A binder for SdhE, an FAD assembly factor from Gammaproteobacteria, faced a mixed chemical problem at this site. Its helices placed oily side chains next to glutamates, while an adjoining loop carried histidine, arginine and lysine. Covering the oily parts meant displacing water near charged groups, which is costly unless they find new partners.

The target sequence was: MSEQNLNAEEHIRRLRWHCRRGIKEVEVLLVPFFEERYTQLNPQDQQRFELLLEQHDVDMFEWFTHRSKPEDPDLAHIVSLVLSRVGS

The starting antibody Fv was: VH: EVQLVQSGAEVKKPGSSVKVSCKASGGTFKKHAFSWVRQAPGQGLEWMGGIILIVDSTNYAQKFQGRVTITADESTSTAYMELSSLRSEDTAVYYCARHVEEDEDSYHGMLSWGQGTLVTVSS VL: NFMLTQPHSVSESPGKTVTISCTRSSGSIGAFIVYWYQQRPGSAPTTVIYRNDNRPSGVPDRFSGSIDSSSNSASLTISGLKTEDEADYYCQSIDYSSIRDVFGGGTKLTVL

Positions were numbered sequentially along each chain, without an antibody numbering scheme. All structures were computer models, and effects on binding were predicted from them rather than measured.

## Variant 1: light-chain 99

The first replacement was I to K at light-chain position 99, in CDR-L3, where isoleucine lay against target I23, E25 and F61. Predicted binding was weaker, and the start remained the working design. No reliable binding pose emerged, but a charge may have suited this partly oily patch poorly, even with a glutamate nearby.

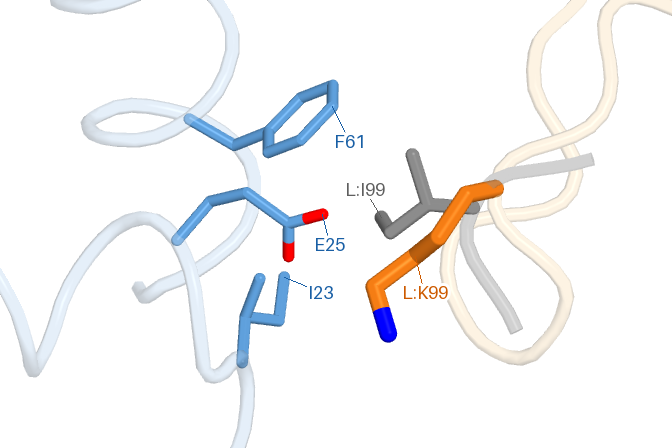
I to K at light-chain 99, with the old side chain gray, the new one orange, and target I23, E25 and F61 blue. Here and below, any dashes link polar atoms that lie close in one sampled model; some don't hold up in repeat predictions, and the text doesn't count them.

## Variant 2: replacements in three loops

This variant combined heavy-chain K to L at position 31, A to H at 33 and G to D at 109 with light-chain I to Y at 99. The lysine had rested on target H66, the alanine and glycine had grazed R67, and the isoleucine had met the patch around F61. The combination came out behind in the prediction. Its placement was uncertain, and no single replacement could be blamed.

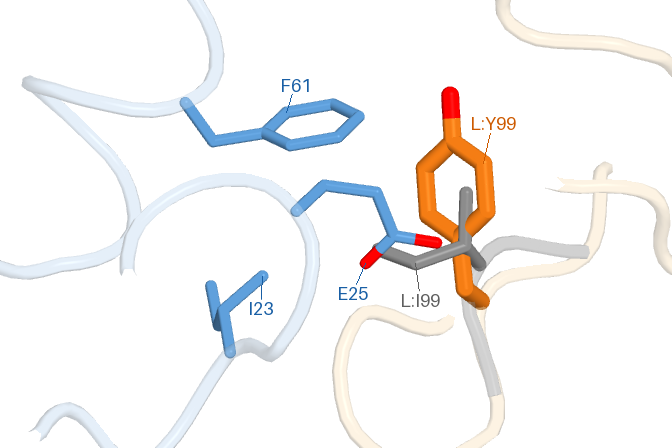
I to Y at light-chain 99, beside target I23, E25 and F61.

## Variant 3: CDR-H1 and CDR-L1

Heavy-chain K to S at position 30 and K to Y at 31 accompanied light-chain I to F at 33. The old residues had, respectively, brushed target V86, leaned on H66, and skimmed V58 and E62. The modelled interface deteriorated sharply. The new rings might have been hard to accommodate, though there was no dependable structure to check.

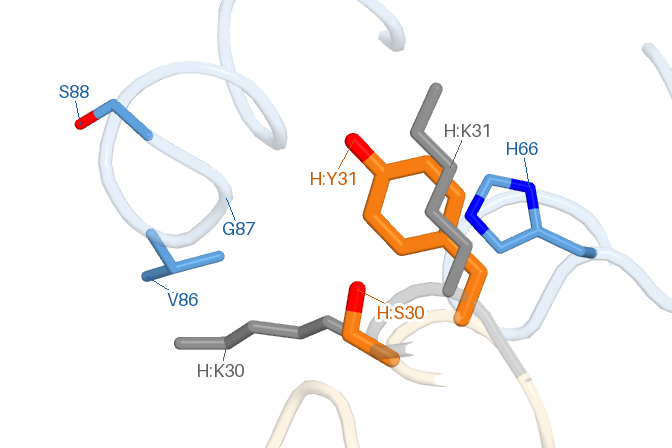
K to Y at heavy-chain 31 and K to S at 30, near target H66, V86, G87 and S88.

## Variant 4: light-chain 94

I to V at light-chain position 94 removed one carbon from a CDR-L3 side chain that pressed against target R67. This was expected to be a weaker binder. Valine scarcely reached R67, and new light-chain contacts with target E62 and D59 apparently did not compensate, suggesting that isoleucine's extra reach mattered.

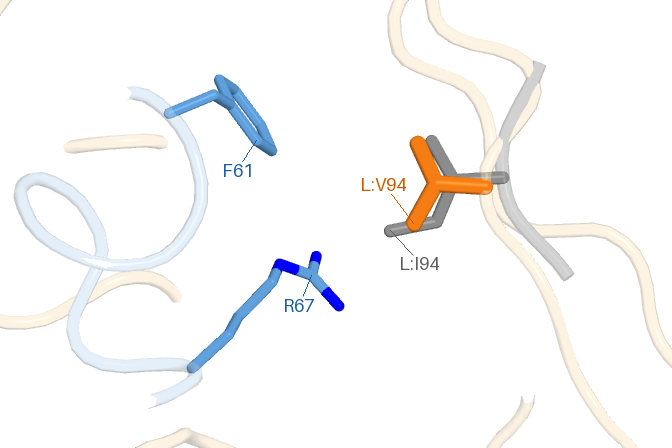
I to V at light-chain 94, with target F61 and R67.

## Variant 5: light-chain 31

A to W at light-chain position 31 enlarged a CDR-L1 residue that touched target V58. Predicted binding was about the same, so alanine stayed. Tryptophan reached target H56 as well as V58, which suggested room for bulk here but little reward for it.

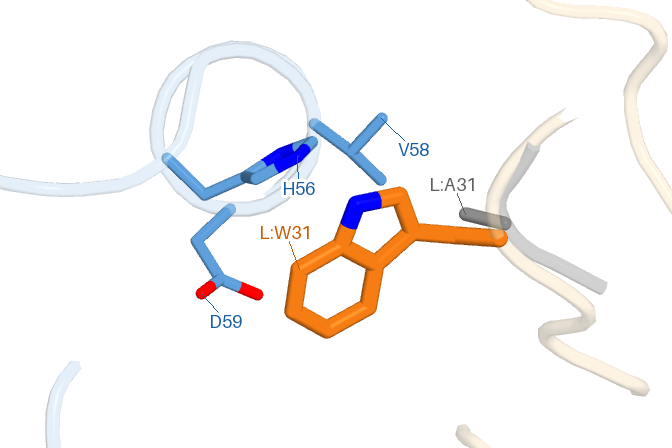
A to W at light-chain 31, near target H56, V58 and D59.

## Variant 6: heavy-chain 28

T to N at heavy-chain position 28 altered a CDR-H1 residue with no lasting hold on the target. The variant finished roughly level in the prediction and was not kept. Asparagine found no consistent partner either, which probably explained the indifference.

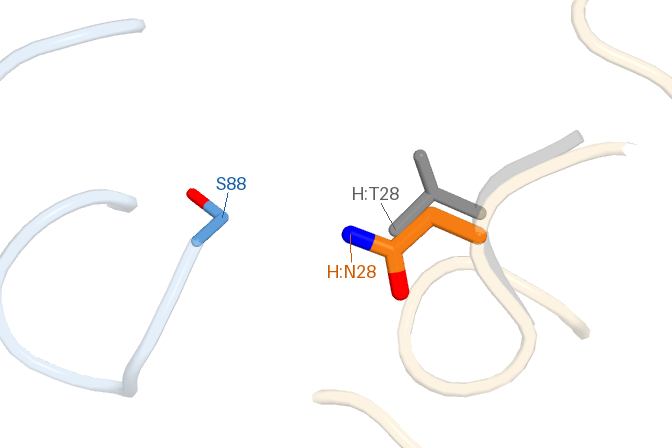
T to N at heavy-chain 28, with target S88.

## Variant 7: light-chain 51

The replacement R to P at light-chain position 51 fell in CDR-L2, where arginine formed a salt bridge with target E62 and touched S68. Predicted binding was much weaker, and the complex could not be modelled with confidence. Proline could not supply the charge pair, and its ring may also have distorted the loop.

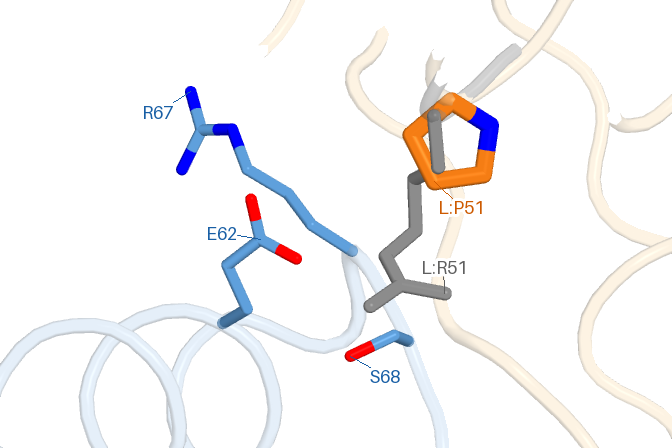
R to P at light-chain 51, overlaid on the earlier design's pose, with target E62, R67 and S68.

## Variant 8: light-chain 99 revisited

I to Q at light-chain position 99 put a neutral amide where isoleucine had contacted target I23, E25 and F61. The variant came out far behind in the prediction, without a trustworthy pose. Taken with the lysine result, this suggested that losing a branched hydrophobic side chain was costly whether or not a charge arrived.

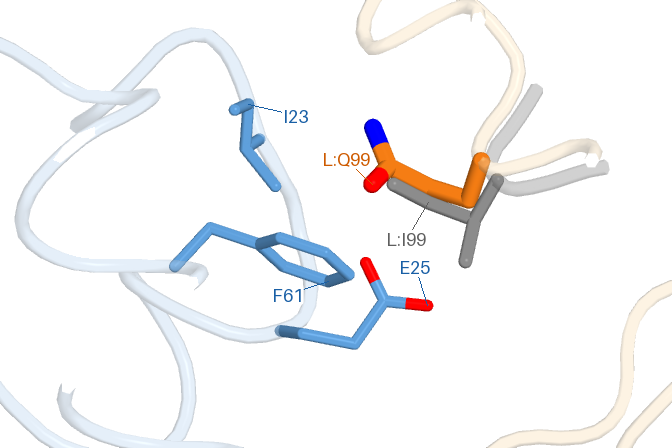
I to Q at light-chain 99, beside target I23, E25 and F61.

## Variant 9: CDR-H2 and CDR-L3

Heavy-chain V to T at position 55 and S to D at 57 joined light-chain Y to R at 96. Valine had nestled against target E25, V28 and L29, and serine had hydrogen-bonded to E25. Tyrosine had covered target I23, V58 and F61 while hydrogen-bonding to E62.

The modelled interface deteriorated greatly, leaving the geometry unresolved. Plausible causes included aspartate repelling target E25 and poorer cover for both oily patches.

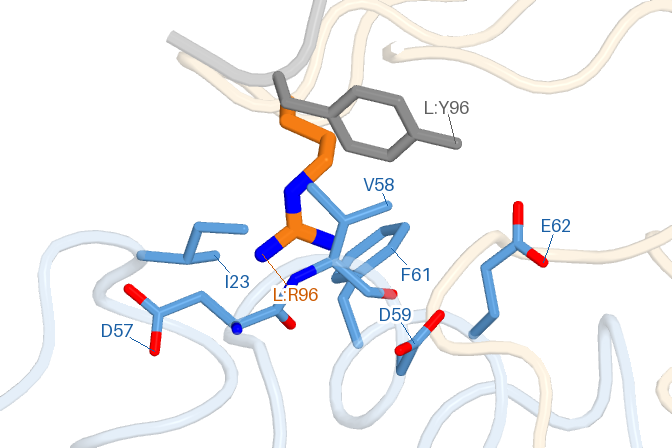
Y to R at light-chain 96, overlaid on the earlier design's pose, near target I23, V58, F61 and E62.

## Variant 10: heavy-chain 99

H to Y at heavy-chain position 99 changed a CDR-H3 ring lying against target R67. Predicted binding was stronger, and this became the working design. Tyrosine kept that contact, although heavy-chain H108 lost its hold on target S68 and K69. The larger ring may have given arginine a better face to lie on, as aromatic rings attract cations.

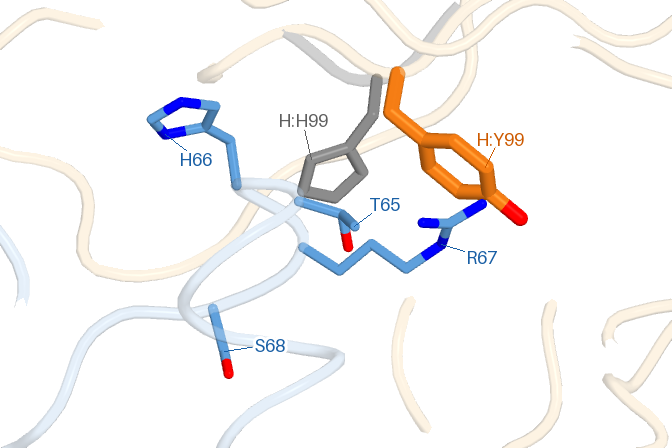
H to Y at heavy-chain 99, with target T65, H66, R67 and S68.

## Variant 11: heavy-chain 54

I to F at heavy-chain position 54 enlarged a CDR-H2 residue seated on target L83 and V86. The result was expected to be a weaker binder and was set aside. Phenylalanine additionally reached target L29 and T65, but heavy-chain I52 lost its packing with T65, as did heavy-chain Y107 with K69. The ring may have gained its contacts by shifting other residues.

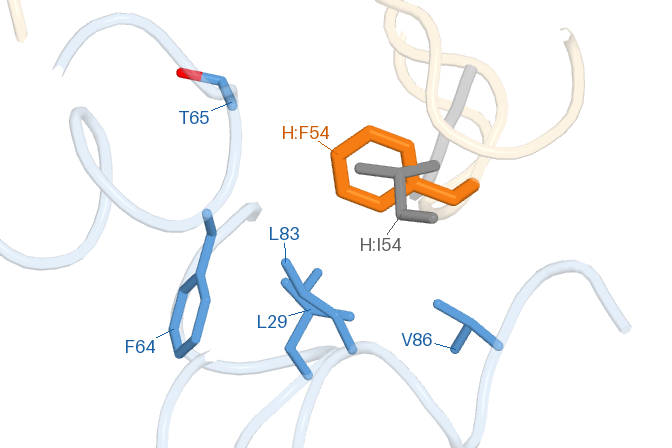
I to F at heavy-chain 54, among target L29, F64, T65, L83 and V86.

## Variant 12: two replacements per chain

Heavy-chain A to Y at position 33 and Y to Q at 107 came with light-chain Y to W at 96 and I to K at 99. The alanine had grazed target R67, heavy-chain Y107 had held K69 through packing and a backbone hydrogen bond, and both light-chain residues had helped cover F61.

Predicted binding was far weaker, with no credible pose. The lysine had already been unfavorable alone and probably contributed.

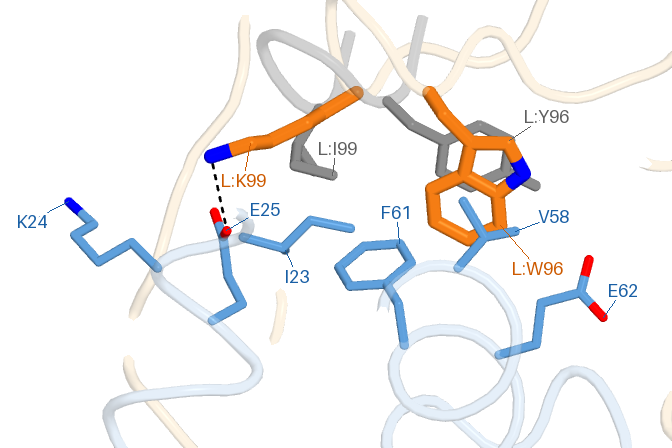
Y to W at light-chain 96 and I to K at 99, near target I23, E25, V58, F61 and E62.

## Variant 13: polar replacements

This variant carried heavy-chain S to R at position 57, S to Q at 106 and Y to D at 107, plus light-chain I to N at 33. In that order, the old residues had hydrogen-bonded to target E25, brushed K69, bonded to K69's backbone and rested against E62.

It fell far behind in the prediction. Arginine touched target K24 and E25 without the hydrogen bond, and neither new CDR-H3 residue engaged the target steadily. Asparagine hydrogen-bonded to target E62, but light-chain R51 lost its salt bridge there. These losses probably outweighed the packing gained elsewhere.

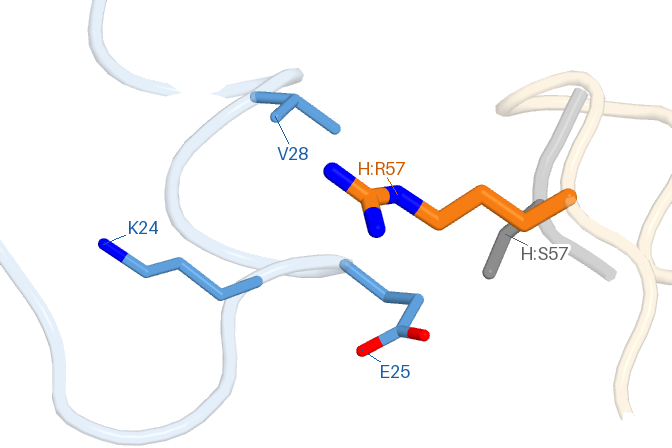
S to R at heavy-chain 57, with target K24, E25 and V28.

## Variant 14: heavy-chain 109

G to S at heavy-chain position 109 added a side chain where CDR-H3 had only skimmed target H66, R67 and S68. The modelled interface improved, and serine entered the working design. It hydrogen-bonded to the backbone of target H66, lay against R67 and formed a backbone-to-backbone bond with it. A small hydroxyl group seemed well suited to this close approach between loops.

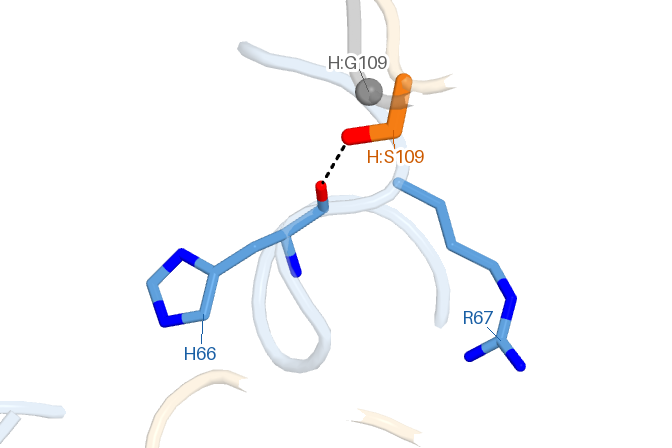
G to S at heavy-chain 109, beside target H66 and R67.

## Variant 15: replacements in four loops

Heavy-chain K to H at position 31, I to V at 54 and M to E at 110 were combined with light-chain G to D at 30. Lysine had contacted target H66, and isoleucine L83, V86 and S88. Methionine had no regular partner, while glycine had just reached target V58.

Predicted binding was essentially unchanged, and the working design stood. Histidine kept the H66 contact, valine made only glancing ones, and neither acid engaged the target. New light-chain packing on target V58, E62 and R67 may have offset the loss.

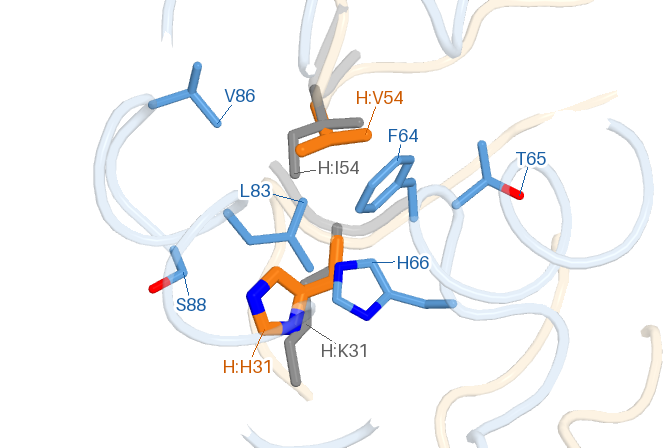
I to V at heavy-chain 54 and K to H at 31, near target F64, H66, L83, V86 and S88.

## Variant 16: CDR-H1 and CDR-H3

The heavy-chain replacements were K to R at position 30, A to P at 33, Y to L at 107 and M to R at 110. Lysine had bonded to the backbone of target V86, and alanine had grazed R67. Tyrosine had paired backbones with target K69 and touched E71, while methionine had lacked a partner.

The set came out ahead in the prediction and was carried forward. Heavy-chain R30 and L107 preserved their predecessors' contacts, R110 stayed free, and P33 settled against target T65. Packing also appeared at target H66, V58 and R67, though heavy-chain I54 lost V86. A closer overall fit was a possible reason, with no replacement separately creditable.

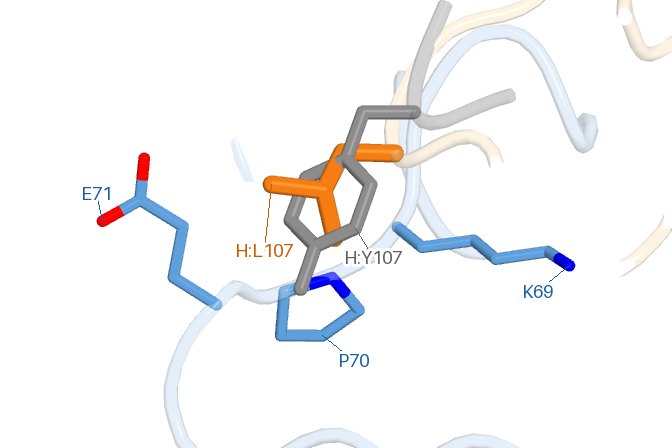
Y to L at heavy-chain 107, with target K69, P70 and E71.

## Variant 17: heavy-chain 32, 99 and 107

Heavy-chain H to Y at position 32, Y to F at 99 and L to T at 107 arrived together. Histidine had touched target H66, tyrosine R67, and leucine E71, alongside its backbone bond to K69.

Predicted binding was stronger, and all three were kept. Both new rings retained the old partners, while threonine kept the backbone bond but gave up E71. These contacts did not explain the gain.

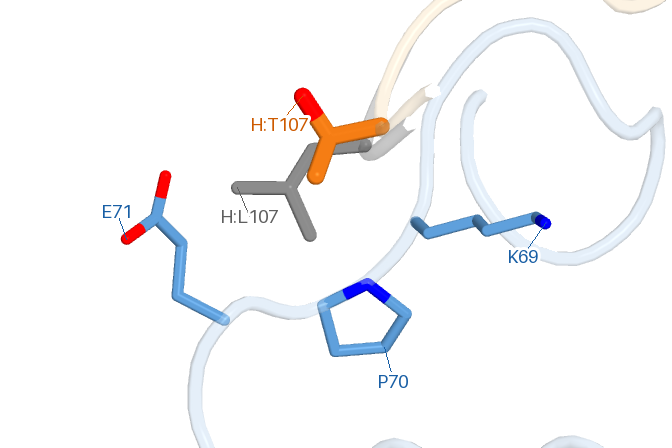
L to T at heavy-chain 107, with target K69, P70 and E71.

## What the predictions favored

Variant 17 was the best overall, with a confidently modelled interface and much stronger predicted binding than the start. It carried heavy-chain R30, Y32, P33, F99, T107, S109 and R110, with no light-chain changes.

Its sequence was: VH: EVQLVQSGAEVKKPGSSVKVSCKASGGTFRKYPFSWVRQAPGQGLEWMGGIILIVDSTNYAQKFQGRVTITADESTSTAYMELSSLRSEDTAVYYCARFVEEDEDSTHSRLSWGQGTLVTVSS VL: NFMLTQPHSVSESPGKTVTISCTRSSGSIGAFIVYWYQQRPGSAPTTVIYRNDNRPSGVPDRFSGSIDSSSNSASLTISGLKTEDEADYYCQSIDYSSIRDVFGGGTKLTVL

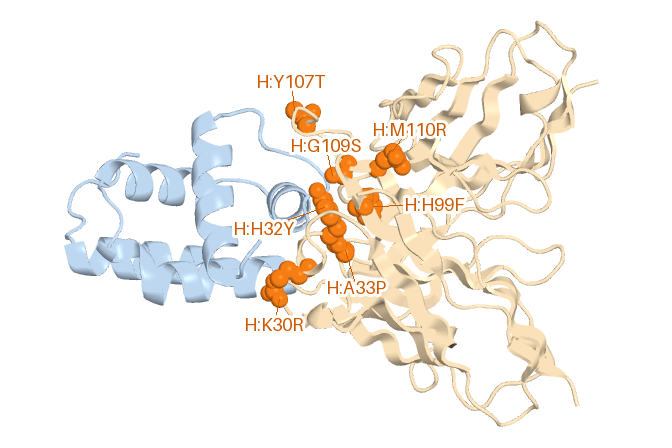
The final complex, with the target pale blue, the binder pale orange and side chains that differ from the start as orange spheres.

On the target's helical surface, the predictions favored hydrophobic cover with well-placed polar partners. Light-chain Y96 and I99 and heavy-chain I52 covered target F61, while heavy-chain V55 covered V28 and L29. Target E62 took a positive charge from light-chain R51 and a hydrogen bond from light-chain Y96, and target E25 took hydrogen bonds from heavy-chain S57 and N59.

Along the target's loop, they favored surrounding R67 with tyrosine or phenylalanine at heavy-chain 99, serine at heavy-chain 109 and isoleucine at light-chain 94. Heavy-chain 107 held target K69 through its backbone, whether as tyrosine, leucine or threonine.

The changes to avoid, by these predictions, were lysine or glutamine at light-chain 99, proline at light-chain 51, the shorter valine at light-chain 94 and the bulkier phenylalanine at heavy-chain 54. Reaching more of the target was not enough by itself to strengthen predicted binding.